Substitutions in a minibinder against methylated-DNA--protein-cysteine methyltransferase

Target, from Bacillaceae: MKGYYQSPIGWIEVIGSEKGISGVSFTDAAEKESDCHPYIERCIQELDDYFKGEKPFFTVPIDGNGTVFQQKVWSEVNCIPFGQTASYSKIADKIGSPQASRAVGMANGKNKLGILIPCHRVIGKNSSLTGYAWETWRKQWLLNHEKKMLGERNHLNIAKRNSELKS

Starting binder: SNIFFLMQFHRFVQALEQYYKRYPNDIEVLETLISWIDEFSFVQRHNMGKKERKLLRRMKKEFKRRLKAAKAAKAAQ

This is the structural model for those sequences.
Amino acid sequence: MKGYYQSPIGWIEVIGSEKGISGVSFTDAAEKESDCHPYIERCIQELDDYFKGEKPFFTVPIDGNGTVFQQKVWSEVNCIPFGQTASYSKIADKIGSPQASRAVGMANGKNKLGILIPCHRVIGKNSSLTGYAWETWRKQWLLNHEKKMLGERNHLNIAKRNSELKS
Amino acid sequence: SNIFFLMQFHRFVQALEQYYKRYPNDIEVLETLISWIDEFSFVQRHNMGKKERKLLRRMKKEFKRRLKAAKAAKAAQ
């Protein structure tokens, strides 16, 4: 099952199974029709909520897969709060493999669930943005977006934002 | 529990905590946090275990207590 969402930073392809979402990635394919499936529809809606700054998390079930090492890396990446970052070497230290920074970078780059697993929050030396699967300018944009989302509570999904609040 | 569900749950709890810490007395934020717990609990009902349900129930109770206090303070102005 596949779905497509036009984000401010490019088209996103959503891949699902009967168990949940198995892929979220930026794609060059544009204006493709989405399959009619509840998981695809929810993921697209939640991506829209995320990019509008209305909801910073995803509720849709996930059908993820990876090696034991990849899962260790992604679990530590998952601990980075939105609006914050951590270095590859710090992740390597936390998984008990302090010499594995390059392997951590490779595992981070093999994340199939972009945004849902926040690989964009892992950075290199001197805040370098290398090691991102979908271009460094998107990584920068996502980091800036998350900082804004935390600081601008007015965009939270409160439903009342659409009231006629012109002065 | 599935490792990916636990990642998702941790992210959700972290988001609740980040907004609560920043806006602990904001009526609209507190109402939103309570609504988010209800949404997550419903959508993920088949994946949530006893530990996850207990944590969300405790957080929801704390948010409701704070919401009541914030509404009382506003009414006293």

All structures and binding outcomes here come from computer prediction, and none has been measured.

1. Should the combination Q8I, Y23K and Q44M be avoided? Prediction: Yes, modelled binding falls far below that of the baseline, the best design so far, which stays unchanged. The binder's original residues all hydrogen-bond to target backbone: Gln8 to Phe58 and Val60, Tyr23 to Leu150 and Gly151, and Gln44 to Thr59. Isoleucine and methionine side chains cannot replace such bonds, but the variant has no reliable docked structure, and no single substitution can be blamed.

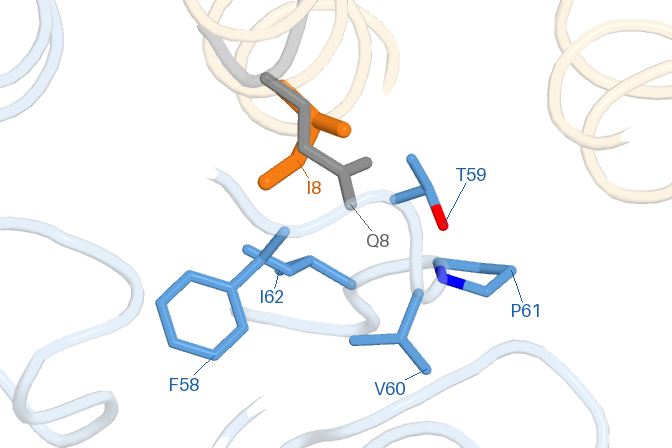
Q8I beside target residues Phe58 to Ile62, with the old side chain gray, the new one orange and the target's residues blue. Here and below, any dashes link polar atoms that lie close in one sampled model; the text follows the consensus of the predictions, so the two can differ.

2. Is the Q8D, Y23G, V43Q variant expected to hold the target as well as the baseline? Prediction: No, it holds far less well and is dropped. Aspartate shortens binder position 8 and adds charge, glycine removes the Tyr23 ring, and glutamine puts a polar group where Val43 rests against the target's Arg42 and Thr59. Any of these could matter, and the placement is too uncertain to show new contacts.

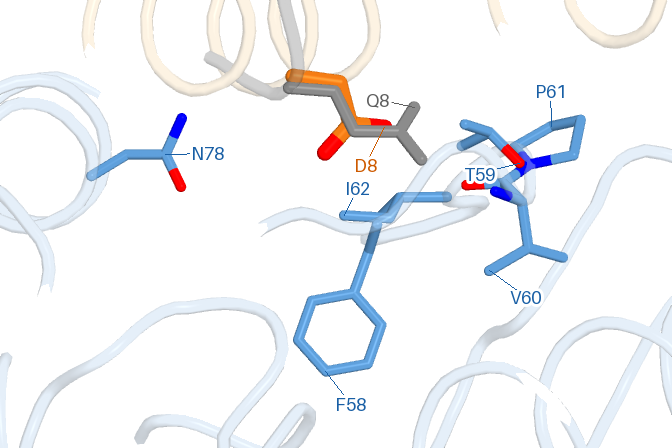
Q8D with target residues Phe58 to Ile62 and Asn78.

3. Is Y19T a predicted gain or loss for binding? Prediction: Seemingly neither, so the baseline stays. In the binder's first helix, Tyr19 lies against the target's Pro56, Leu150 and Leu156 and hydrogen-bonds to the Met149 backbone. Threonine only grazes target Ile158, and neighbouring binder residues lose contacts with Phe82 and Leu150. The contacts do not explain why this costs so little.

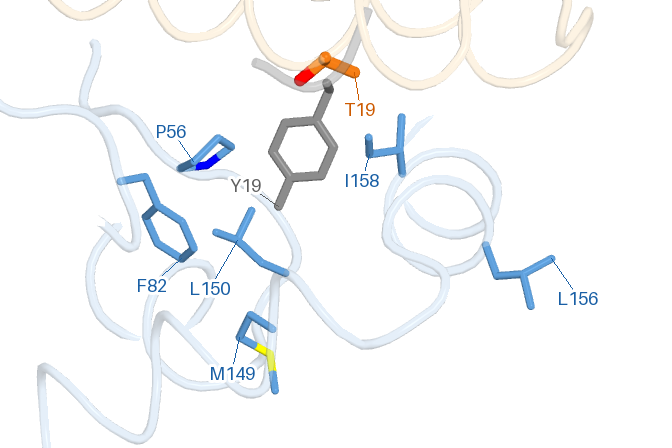
Y19T with target residues including Pro56, Met149, Leu150 and Ile158.

4. Does the Q8N, A15G, V43A variant grip more tightly in the model? Prediction: Seemingly not; its grip loosens greatly, and it is discarded. Binder Asn8 still touches target Ile62 but loses the backbone bonds to Phe58 and Val60, probably because it is shorter than glutamine. Gly15 gives up a faint contact with Pro56 and Phe57 and may destabilize the helix, while Ala43 keeps Thr59 but loses Arg42. These effects cannot be separated.

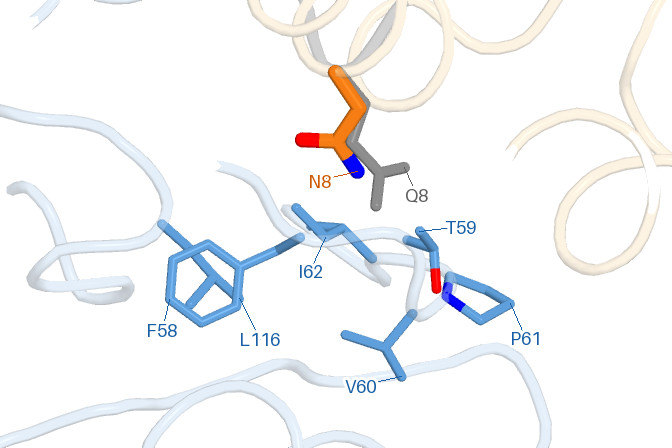
Q8N with target residues Phe58 to Ile62 and Leu116.

5. Should F12P, A15V and F40V together be avoided? Prediction: Yes, computed binding drops sharply, and the baseline stands. The binder's Phe12 and Ala15 face target Phe57, and its Phe40 rests on Thr59. The variant finds no dependable position on the target. Proline may disrupt the first helix, though the valines could also contribute by crowding position 15 and leaving a gap at 40.

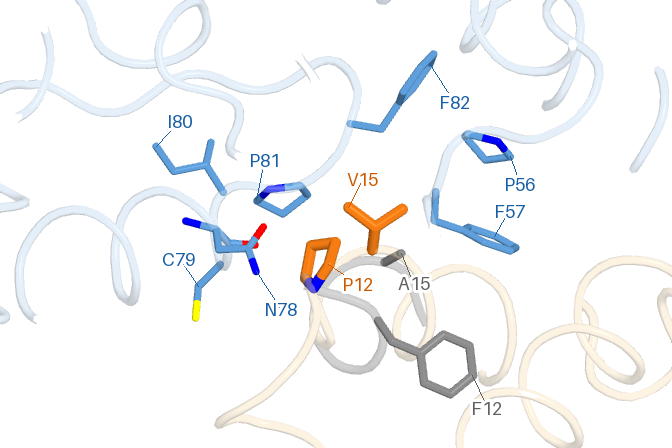
A15V and F12P with target residues Pro56, Phe57 and Asn78 to Phe82.

6. Is the R11Q variant expected to hold on as well as before? Prediction: Yes, and even better, so it becomes the baseline. In the binder's first helix, Arg11 touches the target's Asn78 and Pro118 but brings its positive charge close to Arg121. Neutral glutamine keeps the Asn78 contact and gives up Pro118. Relief of the charge repulsion is the likely benefit.

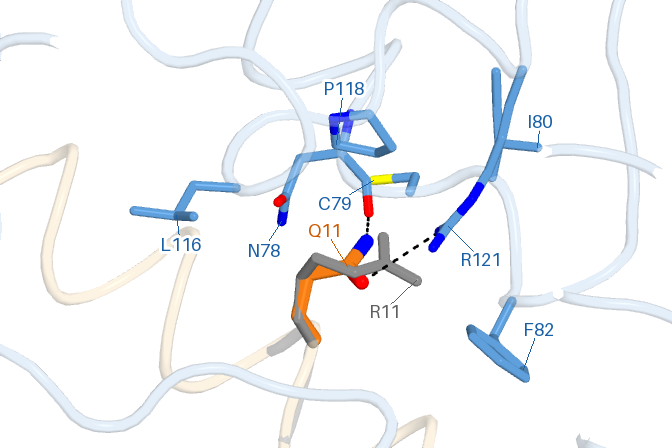
R11Q with target residues including Asn78, Pro118 and Arg121.

7. Do Q11N, D26Q and V43Y amount to a predicted gain or loss? Prediction: Seemingly a large loss, so the R11Q baseline remains. The shorter binder Asn11 only brushes target Asn78. Gln26 loses aspartate's salt bridge to target Arg153, and bulky Tyr43 occupies valine's place against Arg42 and Thr59. The binder's Gln8 also trades its backbone bond to Phe58 for one to Ile62, suggesting a shifted fit that cannot be traced to one substitution.

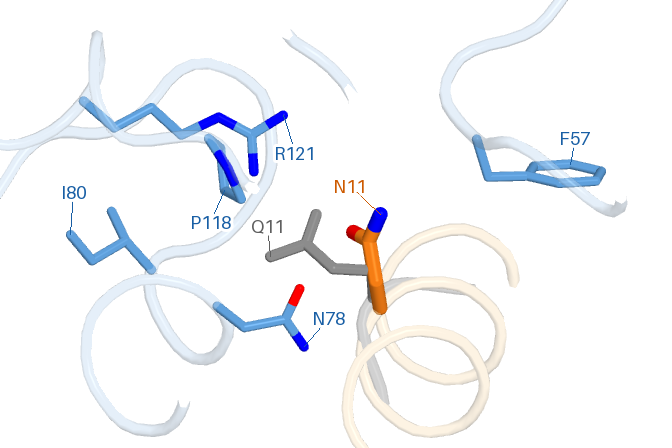
Q11N with target residues including Phe57, Asn78 and Arg121.

8. Does S35R tighten the modelled grip? Prediction: Seemingly not; the grip stays similar, and the substitution is set aside. Ser35, in the binder's second helix, hardly reaches target Ile158. Arginine's long side chain lies against that residue, but the added contact apparently counts for little.

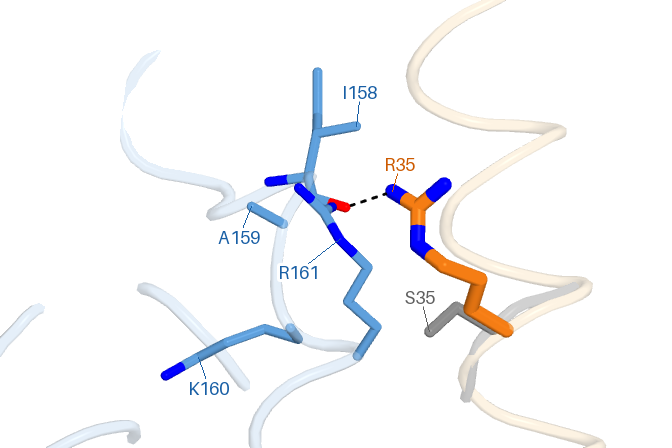
S35R with target residues Ile158 to Arg161.

9. Should F12S be avoided? Prediction: Not necessarily; it is neutral for computed binding, and the baseline is retained. Serine at binder position 12 still touches target Phe57, as phenylalanine does, and binder Met7 gains contact with Ile117. An aromatic ring seems unnecessary here.

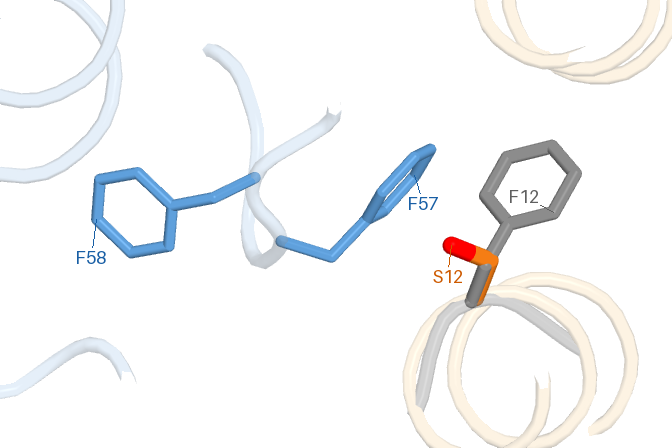
F12S with target residues Phe57 and Phe58.

10. Is the K74E variant expected to hold on as well as the baseline? Prediction: Yes, just as well, though it is not adopted. Position 74 lies in the binder's third helix, and neither lysine nor glutamate makes lasting contact with the target. That probably explains why reversing the charge matters so little.

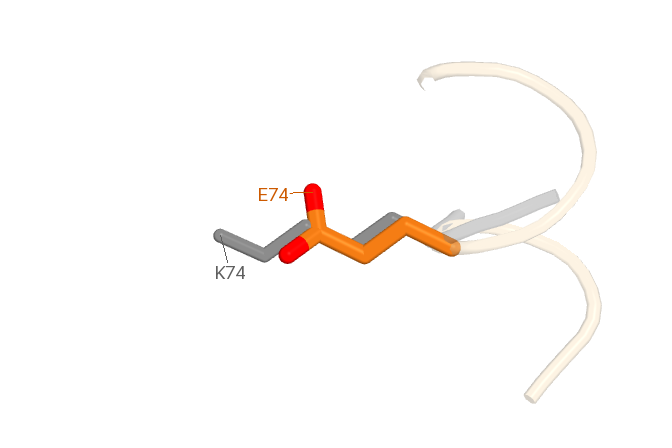
K74E, with no target residue near enough to be drawn.

11. Is Q14I a gain or a loss for modelled binding? Prediction: Seemingly a wash, so Gln14 stays. This binder glutamine hydrogen-bonds to the backbone of target Cys79 and touches Pro81. Isoleucine cannot make that bond but nestles against both residues, while the binder's Met7 loses its backbone bond to Asn78. Nonpolar contact may offset the polar losses.

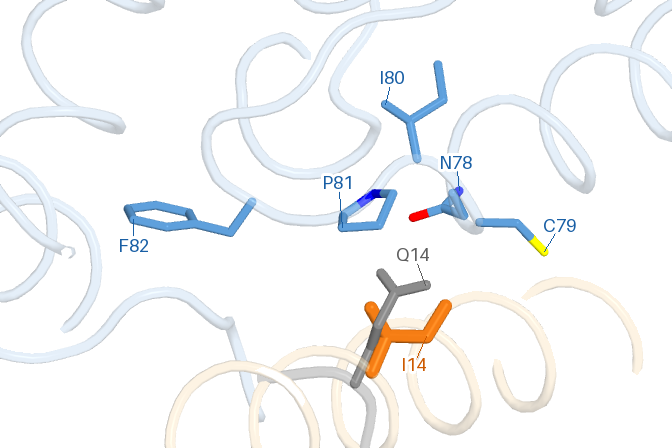
Q14I with target residues Asn78 to Phe82.

12. Is the F4Y variant predicted to hold on more tightly? Prediction: Seemingly not; its grip is similar, and the baseline keeps Phe4. This ring, near the start of the binder, sits among the target's Ile62, Gly64, Asn65, Trp74 and Ile117. Tyrosine adds hydrogen bonds to Gln71 and the Asn65 backbone but loses the Trp74 contact. The new bonds may only repay that loss and the cost of taking a hydroxyl out of water.

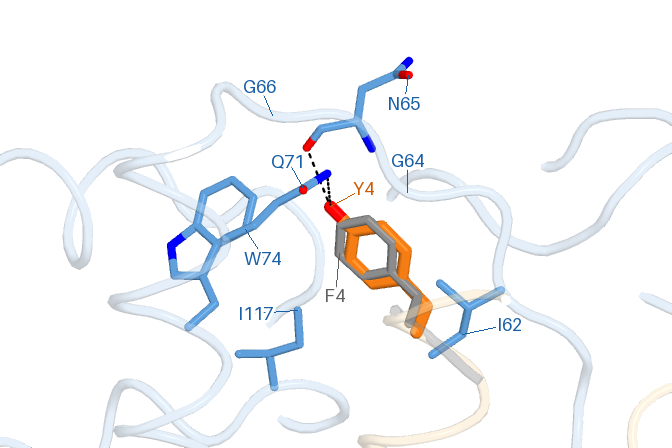
F4Y with target residues including Ile62, Asn65, Gln71, Trp74 and Ile117.

13. Should the combination Q11L, Q14R and D26V be avoided? Prediction: Not necessarily; computed binding is about level, and nothing is carried forward. Binder Leu11 keeps target Asn78 and reaches Pro118 while remaining uncharged near Arg121. Arg14 loses Cys79 and Pro81, and Val26 loses the Arg153 salt bridge. Those contacts look dispensable, although new ones from the binder's Ala15 and Tyr19 to Phe82 may compensate.

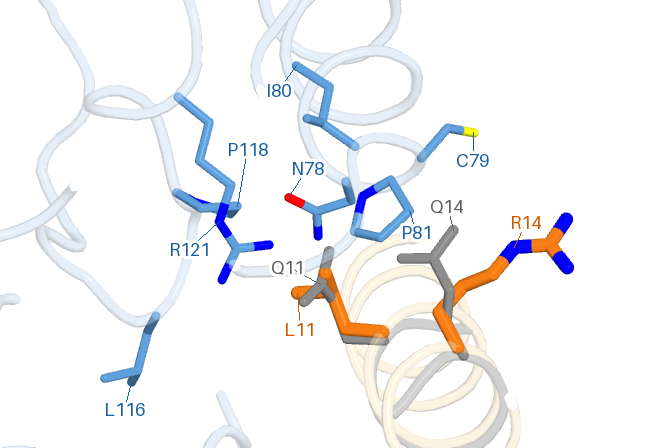
Q11L and Q14R with target residues including Asn78, Cys79, Pro81, Pro118 and Arg121.

14. Is the D26E variant expected to hold on as well as before? Prediction: Yes, just as well, leaving the baseline in place. In the binder's loop, glutamate preserves aspartate's salt bridge to target Arg153, while binder Glu28 loses its own bridge to that residue. The longer acid appears to offer no advantage.

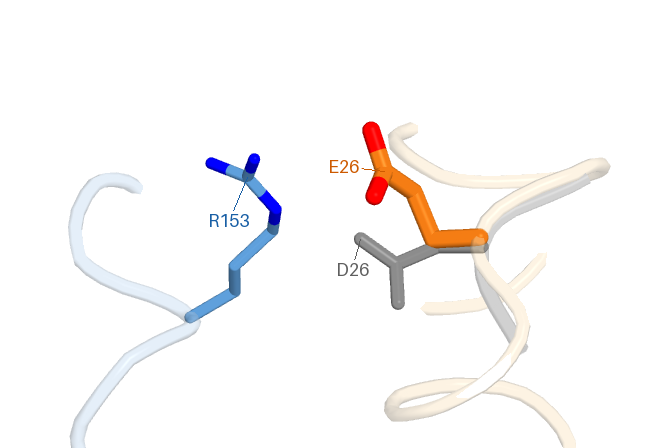
D26E with target residue Arg153.

15. Are F12L, D26H and S35R together a predicted gain or loss? Prediction: Seemingly a gain, and all three join R11Q in the baseline. Binder Leu12 keeps the contact with target Phe57. His26 gives up the Arg153 salt bridge and just grazes His155, and binder Glu28 loses its bridge too. Arg35 now lies against target Leu165, despite the like charge of nearby Arg161. S35R alone is neutral in variant 8, so the gain seems to involve the other substitutions or the combination, and the contacts do not clearly explain it.

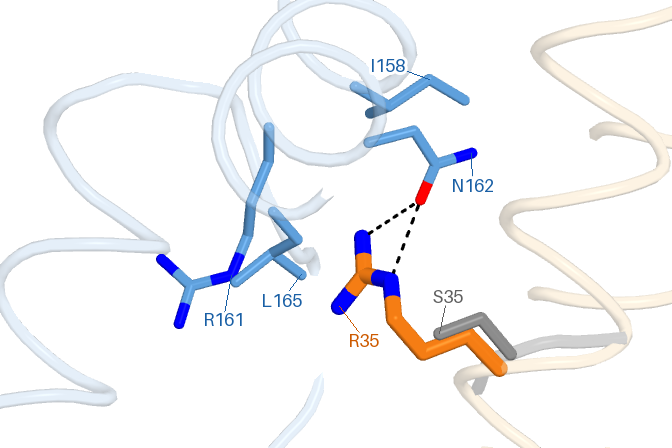
S35R with target residues Ile158, Arg161, Asn162 and Leu165.

16. Does E39D give a tighter modelled grip? Prediction: Seemingly not; it stays similar, and Glu39 is kept. From the binder's second helix, glutamate forms salt bridges with the target's Arg42 and Lys55 and touches Thr59. The shorter aspartate keeps only the Arg42 bridge, and both sit near negatively charged Glu46. The extra reach appears optional.

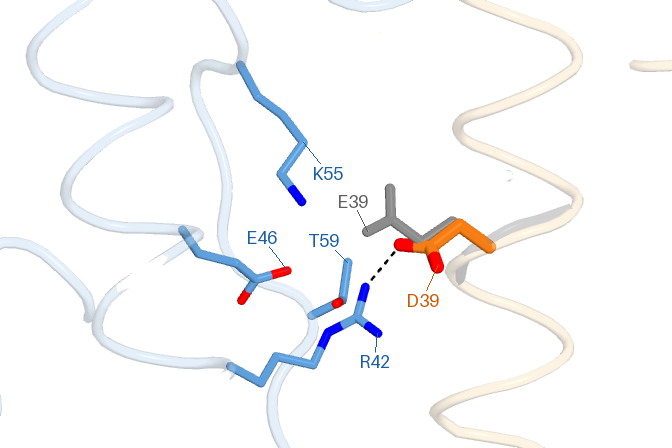
E39D with target residues Arg42, Glu46, Lys55 and Thr59.

The best design overall is variant 15, carrying R11Q, F12L, D26H and S35R. It has a confidently modelled interface and is predicted to bind far better than the starting binder.

Final binder: SNIFFLMQFHQLVQALEQYYKRYPNHIEVLETLIRWIDEFSFVQRHNMGKKERKLLRRMKKEFKRRLKAAKAAKAAQ

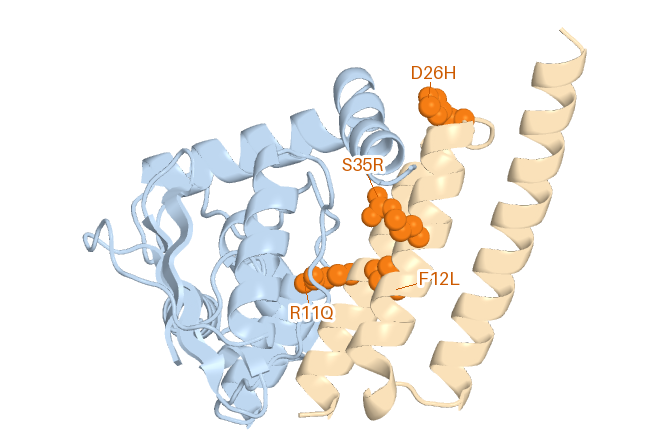
The whole final complex, with the target pale blue, the binder pale orange and side chains that differ from the start as orange spheres.

The predictions favor a binder whose first two helices cover the target's Lys55 to Asn65 stretch, the Trp74 to Phe82 region and the surface from Met149 to Leu165. The clearest preference is for an uncharged side chain at binder position 11, near target Arg121. Glutamine suits it, and in the final model hydrogen-bonds to Asn78 and the Leu116 backbone. Leucine is tolerated in one combination, whereas asparagine appears only in a much poorer variant.

On the binder, the predictions also favor keeping an aromatic ring at 4, nonpolar Met7 and Trp36 against the target's hydrophobic surfaces, and an acid at 39 facing Arg42, although Met7 and Trp36 are never varied. Gln8, Tyr23 and Gln44 supply hydrogen bonds to target backbone, while Ala15, Phe40 and Val43 provide nonpolar contact. Every variant altering any of these six fares far worse, but always with several substitutions, so their individual importance is uncertain.

Binder positions 12, 14, 19, 26 and 35 allow more freedom, and the Arg153 salt bridges are not required. The best predicted combination has leucine at 12, histidine at 26 and arginine at 35. The main things to avoid are a positive charge at 11 and, more tentatively, proline within the first helix or substitutions that remove Gln8's bonds to the target backbone.